Engineer: Which surface of the target does the binder cover?

Analyst: A patch of strands, loops and helix on MntR, a transcriptional regulator from Bacteroidota. All structures and outcomes here are computed, not measured.

Engineer: The target sequence is MRTETVENYLKTIYNLSSDNTLVVTNQQLADKLSINPASVTEALRKLHELKYVIYEKSYGTRLTTAGSKLALGIVRRHRIWETYLVKELGFGWDEVHVIAEELEHVQNDKLINKLAEILGNPVYDPHGDPIPDAKGKILKSNFIKLSETKPKGNYKVMGVIDHSTAFLKYLDKHQLIIGATITIKTIEEFDNSIILICQKKDVNISPKAAECIIVQAL

The starting binder, our first template, is DDDEDEEGYDLYEALLDLQENMKDDPKDAKEELKELFDRVEKSGNEFLLEMADEIYAEYRELLEQ

Backbone model:
């Protein structure tokens, strides 16, 4: 089994498991990786043999401690590369995921730690996702979804859940980027859409979009 | 927390809770480990047995620190 394939599975299991709290099904993996379930079953048996997962066919999959350490290392490399591409090379936050997916497989801790150092040891990536430190530790936060805000409240945009190019370009268009301050003007009773003020302009946000934007109360 | 709530999920969630709680105070986890692992063994569930083995290895490492 190729190293890159192992890394892709472990990162995907980590992301689907919500910090290794949920058991991950073969179907969830097949859907996320866009492969057939039989290939997933074979891969999970290999990962179990390597002691990276606990796996039982009728129950599902969970990362071991060893699997979790590898997954967090890959997540760190991915998010450090995204941050470098945006901050140092001028890429858009909508362009970097595809590039970082390839770069994350370059296994060199010294390189990644040097990149992190140049960036000022960032805790969040360009999408607001937490960056594991060199020991695999993730900072927890009390951020809430835009959909959970209150009228007349002041908030700061801290992150986005949907990383699709279309959504990120939509946010750029409205200046709803990380660090932007906003004021909730009204929450429409009919459809739960939100009118907010960002940079002195009214912006109408659909309920679906509001579920994908992470904010911190000011 | 009745008989209906003991079916299936209790052992998995209890193992998760033990795993988190023992990081704070591993010396106080000994009796809970014993009791919970006995329940897992009686369940015959191979997934939970392997999970318990992982937690026990982690427990031993925490005691060494």
């Amino acid at each position: 089994m190729r190293t890159e394939t192992v890394e892709n599975y472990l990162k995907t299991i980590y992301n689907l498991s919500s910090d290794n709290t949920l058991v991950v099904t073969n179907q969830q993996l097949a859907d996320k990786l866009s492969i057939n379930p039989a290939s997933v079953t074979e891969a999970l048996r290999k990962l179990h043999e390597l002691k990276y997962v606990i796996y039982e066919k009728s129950y599902g999959t969970r990362l071991t401690t060893a699997g979790s350490k590898l997954a967090l290392g890959i997540v760190r490399r991915h998010r450090i590369w995204e941050t470098y591409l945006v901050k140092e090379l001028g890429f858009g936050w909508d362009e970097v995921h595809v590039i970082a997916e390839e770069l994350e497989h370059v296994q060199n801790d010294k390189l990644i730690n040097k990149l992190a150092e140049i960036l000022g040891n960032p805790v969040y990536d360009p999408h607001g996702d937490p960056i594991p430190d060199a020991k695999g530790k993730i900072l927890k936060s009390n951020f809430i979804k835009l959909s959970e805000t209150k009228p007349k409240g002041n908030y700061k945009v801290m992150g986005v859940i949907d990383h699709s190019t279309a959504f990120l370009k939509y946010l750029d268009k409205h200046q709803l980027i990380i660090g932007a301050t906003i004021t909730i003007k009204t929450i429409e009773e009919f459809d739960n859409s939100i009118i907010l003020i960002c940079q002195k302009k009214d912006v109408n946000i659909s309920p679906k979009a509001a579920e994908c934007i992470i904010v911190q109360a000011l | 927390d009745d008989d209906e709530d003991e079916e299936g999920y209790d052992l998995y969630e209890a193992l998760l809770d033990l795993q988190e709680n023992m990081k704070d105070d591993p010396k106080d986890a000994k009796e809970e480990l014993k009791e919970l692992f006995d329940r897992v063994e009686k369940s015959g569930n191979e997934f939970l047995l392997e999970m318990a083995d992982e937690i026990y290895a982690e427990y031993r490492e925490l005691l060494e620190q």

What comes of valine in place of the binder's loop residue Asn45, with glutamine in place of Glu50 in helix 3?

Analyst: This design underperforms in silico, with no reliable pose. Asn45 only grazes target Tyr59, while Glu50 hydrogen-bonds to target His48 and rests on Ile54. Either replacement could be responsible.

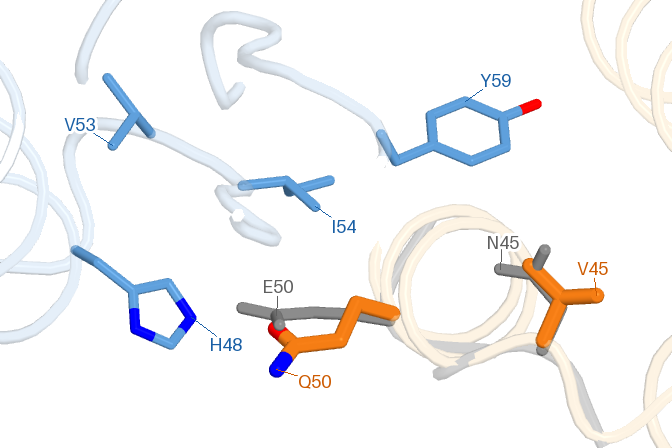
Valine at 45 and glutamine at 50 overlaid on the template's pose near target His48, Ile54 and Tyr59, with old side chains gray, new ones orange and target residues blue. The close-ups each come from a single predicted structure, whose polar contacts are dashed; the text counts only contacts that most of the models share.

Engineer: And glycine in place of Gln19 in helix 1, with tyrosine in place of Phe47 in helix 3?

Analyst: The pair underperforms and cannot be placed with confidence. Glycine lacks the side chain that bonds to target Arg62. Tyrosine adds a hydroxyl where Phe47 nestles among target residues including Val23, Ile54 and Tyr59.

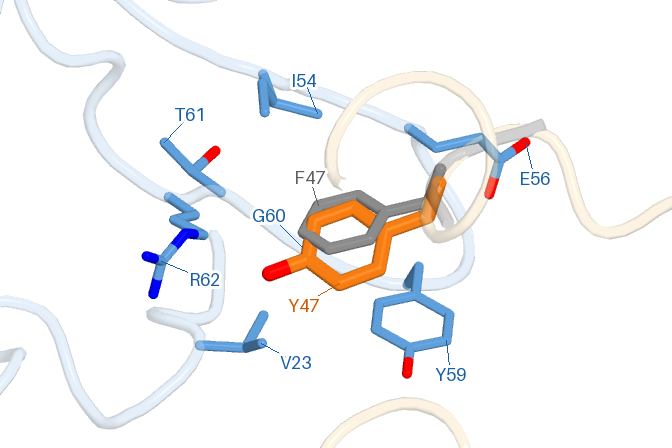
Tyrosine at 47 overlaid on the template's pose near target Val23, Ile54 and Tyr59.

Engineer: What about alanine in place of Phe47, glutamine in place of Leu48, threonine in place of Met51 and tyrosine in place of Glu54, all in helix 3?

Analyst: That underperforms, and its docking is uncertain. It removes the Phe47 ring, Leu48 near target Tyr59, Met51 against target Arg62, and the carboxylate bonded to target Thr65. Their effects cannot be separated.

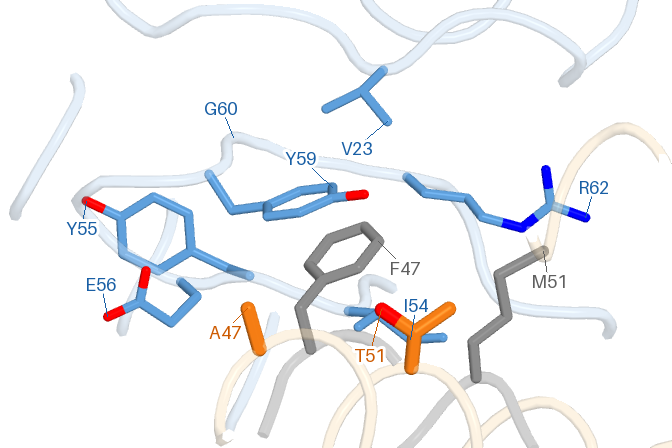
Alanine at 47 and threonine at 51 overlaid on the template's pose near target Ile54, Tyr59 and Arg62.

Engineer: Leucine in place of Gln19, alone?

Analyst: It underperforms, without a dependable pose. Leucine cannot make the hydrogen bond to target Arg62, which this template seems to need.

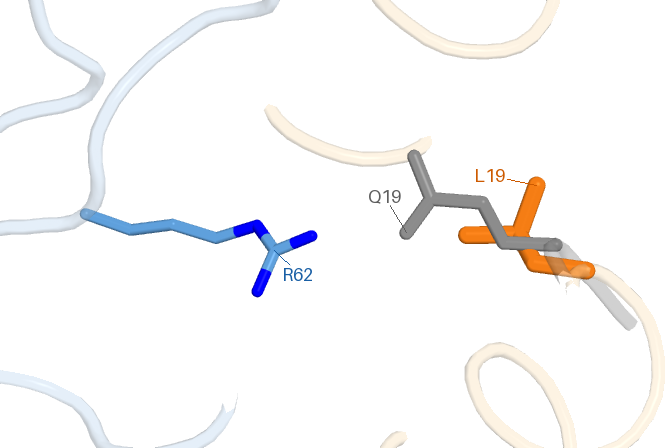
Leucine at 19 overlaid on the template's pose beside target Arg62.

Engineer: Glutamine in place of Met51, with aspartate in place of Glu54?

Analyst: The starting template outperforms this design, whose position is unresolved. A polar amide replaces the methionine lying against target Arg62, and the acid reaching target Thr65 is shortened. Either might matter.

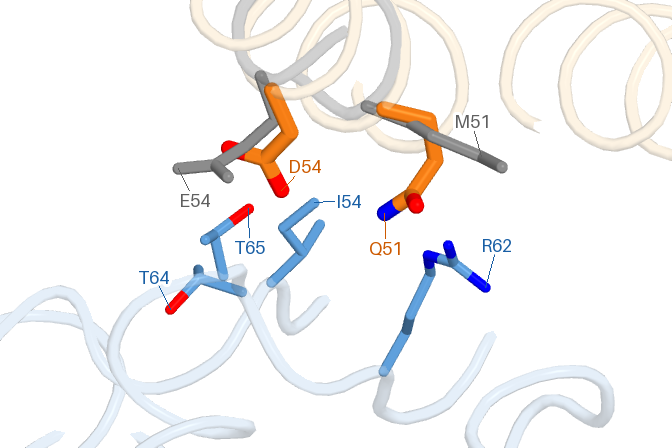
Glutamine at 51 and aspartate at 54 overlaid on the template's pose near target Arg62, Thr64 and Thr65.

Engineer: How about arginine in place of both Glu4 and Tyr9 and isoleucine in place of Tyr12 in helix 1, plus lysine in place of Glu31 in helix 2?

Analyst: This outperforms in silico and becomes the template. Tyr12's contacts with target Thr21, Val23 and Arg62 go, and Ile12 leans on target Tyr59 instead. Where their predecessors made no lasting contact, Arg9 packs against that ring and Arg4 brushes it, while Lys31 remains uninvolved. Binder Asn45 now bonds to Tyr59, and Phe47 trades target Arg62 for Tyr55. Surrounding Tyr59 plausibly helps, but no replacement is isolated.

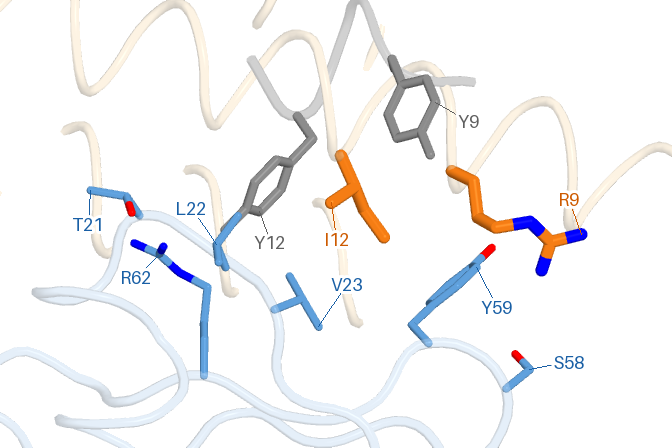
Isoleucine at 12 and arginine at 9 near target Val23, Tyr59 and Arg62.

Engineer: Tyrosine in place of Met51?

Analyst: It underperforms badly, with no trustworthy pose. Flexible methionine fits against target Arg62, where a rigid ring probably cannot.

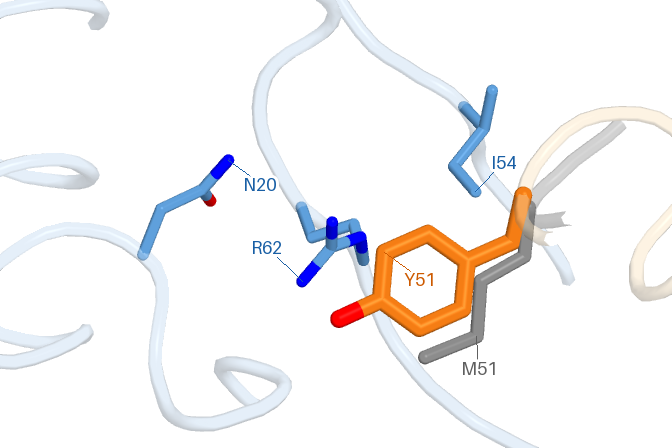
Tyrosine at 51 overlaid on the template's pose near target Ile54 and Arg62.

Engineer: In helix 1, glutamate in place of Asp5 and lysine in place of Leu16?

Analyst: Together they underperform. Glu5 turns a glancing contact with target Ser58 into a hydrogen bond, and residue 16 shifts from target Thr21 to Leu22. However, binder Gln19 and Glu50 lose their bonds to target Arg62 and His48, which may outweigh the gain.

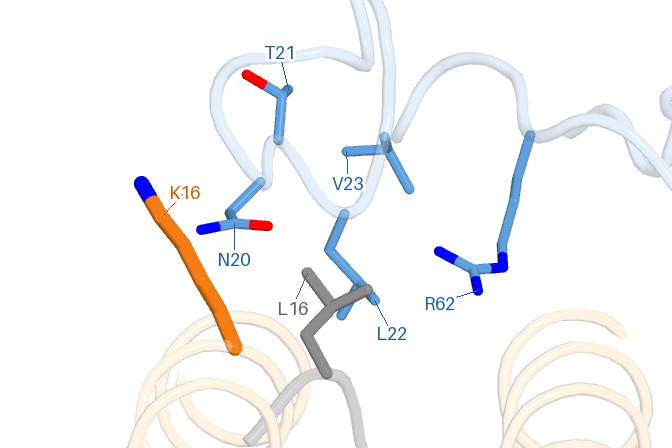
Lysine at 16 near target Thr21, Leu22 and Arg62.

Engineer: What does leucine in place of Gln19 do on this template?

Analyst: It underperforms here too. Leucine only skims target Asn20 and Arg62, apparently too little to repay the lost hydrogen bond to Arg62.

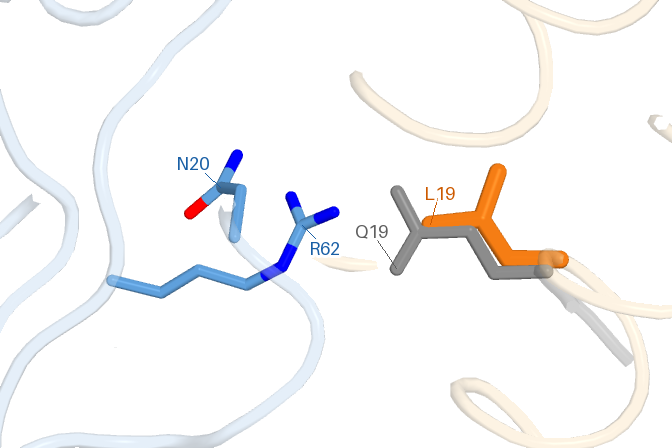
Leucine at 19 near target Asn20 and Arg62.

Engineer: Lysine in place of Ala57, in helix 3?

Analyst: The design ties with the template and is not adopted. Alanine has no stable contact, and lysine merely brushes target Thr65.

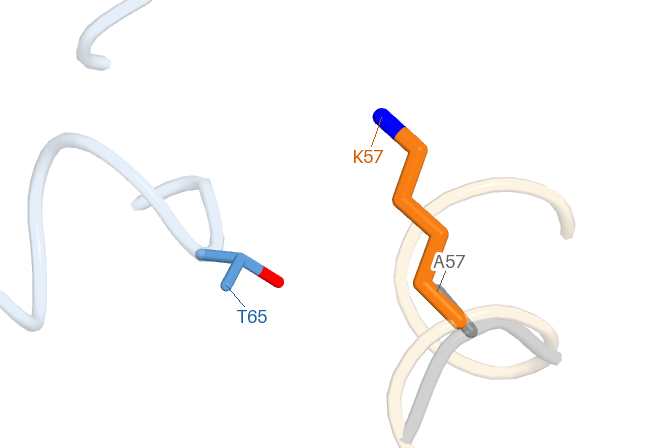
Lysine at 57 beside target Thr65.

Engineer: Glutamate in place of Asp5, by itself?

Analyst: Performance is essentially unchanged, so the template stays. The longer side chain rests on target Ser58, which aspartate only grazes. This points to Lys16 as the likelier liability in the earlier pair.

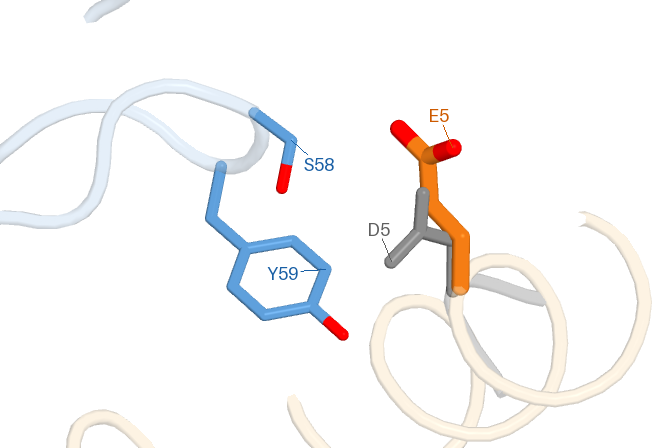
Glutamate at 5 near target Ser58 and Tyr59.

Engineer: Aspartate in place of Glu54, with tyrosine in place of its neighbor Ile55?

Analyst: This one underperforms. Asp54 keeps the hydrogen bonds to target Thr65 and adds a salt bridge to Arg62, while Tyr55 loses isoleucine's faint touch on that arginine. Binder Leu16 moves from target Thr21 to Arg62, and Asn45 and Glu50 gain packing. These contacts do not explain the decline.

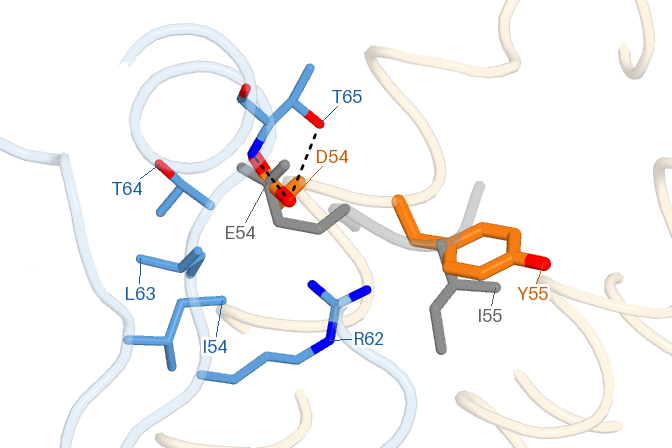
Aspartate at 54 and tyrosine at 55 near target Arg62, Thr64 and Thr65.

Engineer: Take lysine in place of Arg4, threonine in place of Asn45, asparagine in place of Glu50 and tryptophan in place of Met51.

Analyst: That underperforms by a wide margin, with no convincing pose. Arg4 hardly reaches the target, but Asn45 and Glu50 bond to its Tyr59 and His48. Tryptophan may crowd target Arg62, as tyrosine seems to, though the blame could be shared.

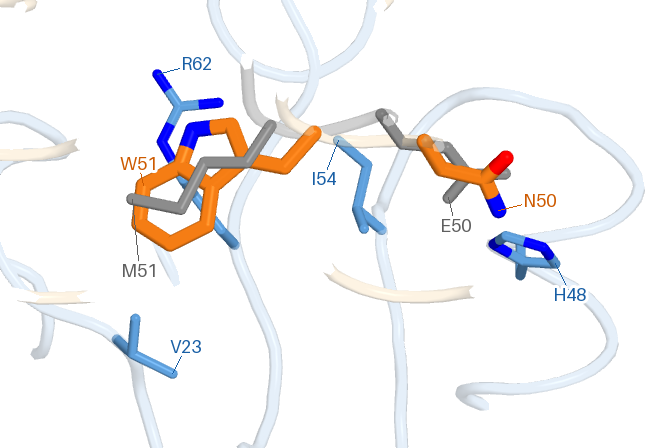
Tryptophan at 51 and asparagine at 50 near target His48, Ile54 and Arg62.

Engineer: Aspartate in place of Glu20 in helix 1, with alanine in place of Met51?

Analyst: It greatly underperforms, and its placement is unclear. Glu20 scarcely meets target Thr21, so I suspect alanine, which would leave a gap beside target Arg62. That remains an inference.

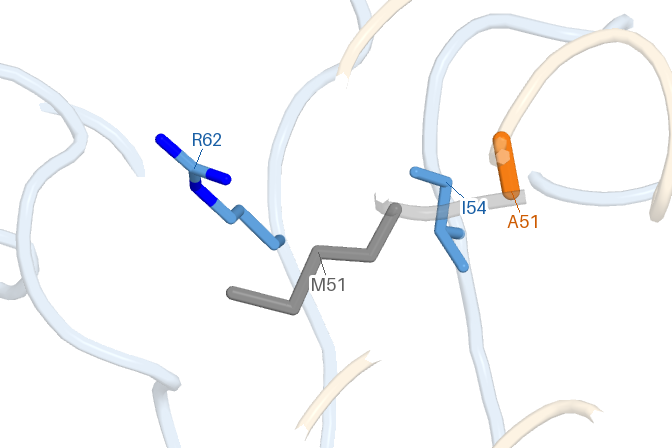
Alanine at 51 near target Ile54 and Arg62.

Engineer: Lysine in place of Glu20, with tyrosine in place of Phe47?

Analyst: The template outperforms this pair. Tyr47 keeps phenylalanine's packing against target Ile54, Tyr55, Glu56 and Tyr59, with no new hydrogen bond. Both Lys20 and binder Leu16 lose touch with target Thr21, so the cost may lie in either helix.

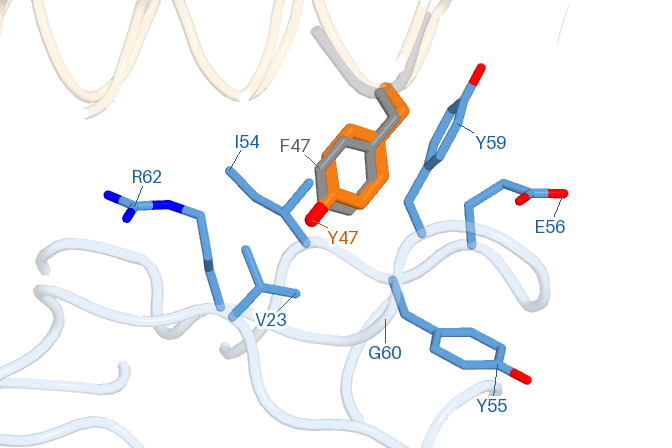
Tyrosine at 47 among target Ile54, Tyr55, Glu56 and Tyr59.

Engineer: Glutamate in place of Gln19, with isoleucine in place of Phe47?

Analyst: The design underperforms severely and finds no credible pose. Glutamate could in principle still bond to target Arg62, whereas branched isoleucine probably cannot cover the ring's patch from target Ile54 to Tyr59. Neither is isolated.

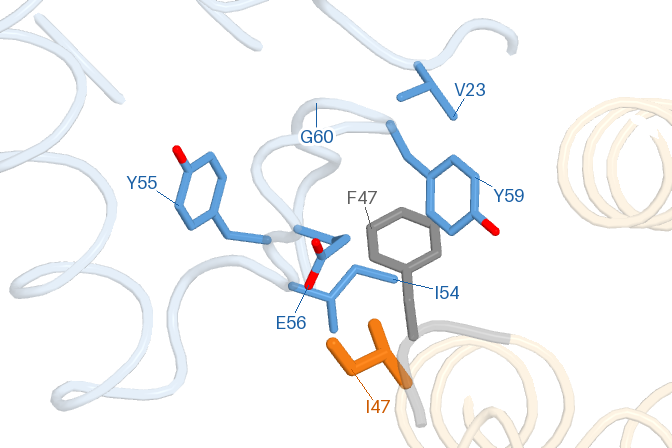
Isoleucine at 47 overlaid on the template's pose near target Ile54, Tyr55 and Tyr59.

Engineer: Glutamate in place of Leu16, with lysine in place of Ala57?

Analyst: This outperforms in silico, and both carry into the new template. Glu16 keeps leucine's contact with target Thr21, adds Leu22 and hydrogen-bonds to the Val23 backbone. Binder Ile12 gains packing on Val23, and binder Lys23 links to target Asp19 and Thr21, although Glu50 loses its bond to target His48. Lys57 still only brushes target Thr65 and is neutral alone, so Glu16 probably drives the gain. Its carboxylate can accept a bond from a backbone NH, which leucine and lysine side chains cannot.

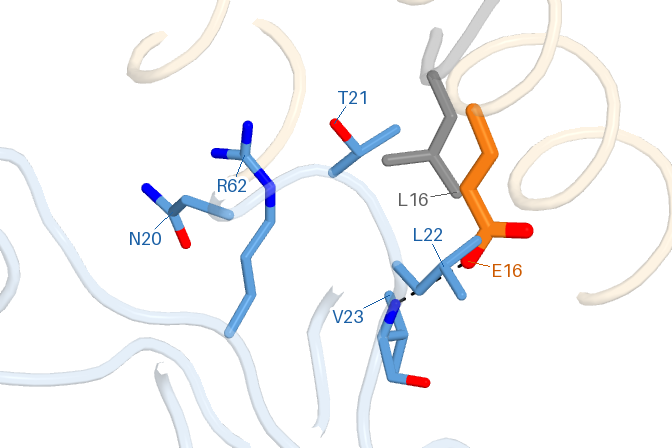
Glutamate at 16 near target Thr21, Leu22 and Val23.

Engineer: And leucine in place of Gln19 on this template?

Analyst: Here it outperforms by a large margin and is kept. Glutamine packs against target Thr21 and bonds to Arg62, while leucine retains only the packing. With binder Glu16 and Lys23 holding that loop, a nonpolar side chain may now sit well against Thr21, a contact leucine lacks on the previous template. The contacts alone do not explain the size of the gain.

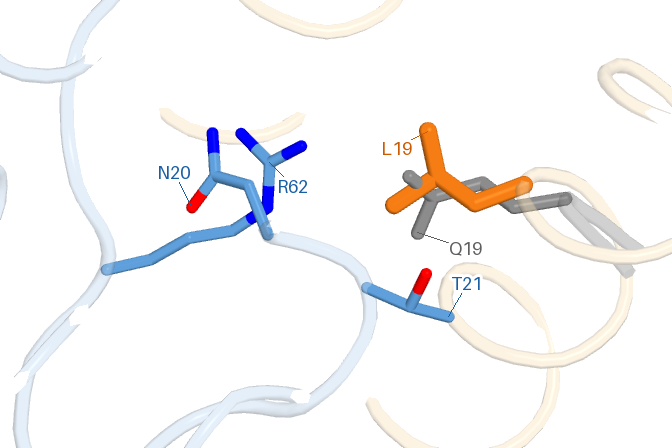
Leucine at 19 near target Asn20, Thr21 and Arg62.

Engineer: Which design is best overall?

Analyst: That last one, which far outperforms the start in silico and has a confidently predicted interface. It carries Arg4, Arg9, Ile12, Glu16, Leu19, Lys31 and Lys57.

Its sequence is DDDRDEEGRDLIEALEDLLENMKDDPKDAKKELKELFDRVEKSGNEFLLEMADEIYKEYRELLEQ

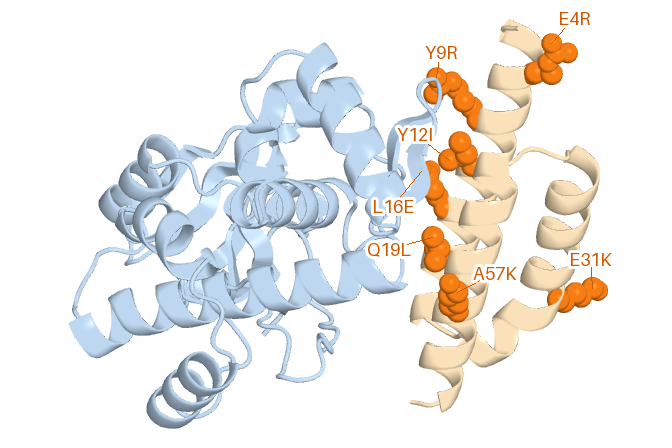
The final complex, with the target pale blue, the binder pale orange and side chains that differ from the start as orange spheres.

Engineer: So what does this target want from a binder?

Analyst: The predictions favor a nonpolar center: Phe47 spread over target Val23 and the stretch from Ile54 to Tyr59, and flexible Met51 against target Val23, Ile54 and Arg62. Target Tyr59 takes packing from binder Arg9 and Ile12 and a hydrogen bond from Asn45.

Along the target's loop, they favor an acceptor, Glu16, for the Val23 backbone, a positive Lys23 for Asp19, and nonpolar Leu19 against Thr21. At the edges, binder Glu54 bonds to target Thr65, while binder Asp24 and Glu58 pair with target Lys140 and Arg62, though those two acids are never varied.

They disfavor tyrosine at 51 and probably lysine at 16. Every design replacing Phe47, Met51 or Glu54 underperforms, mostly with other replacements alongside, so those are safest left alone. Avoid leucine at 19 unless Glu16 and its accompanying loop contacts are present.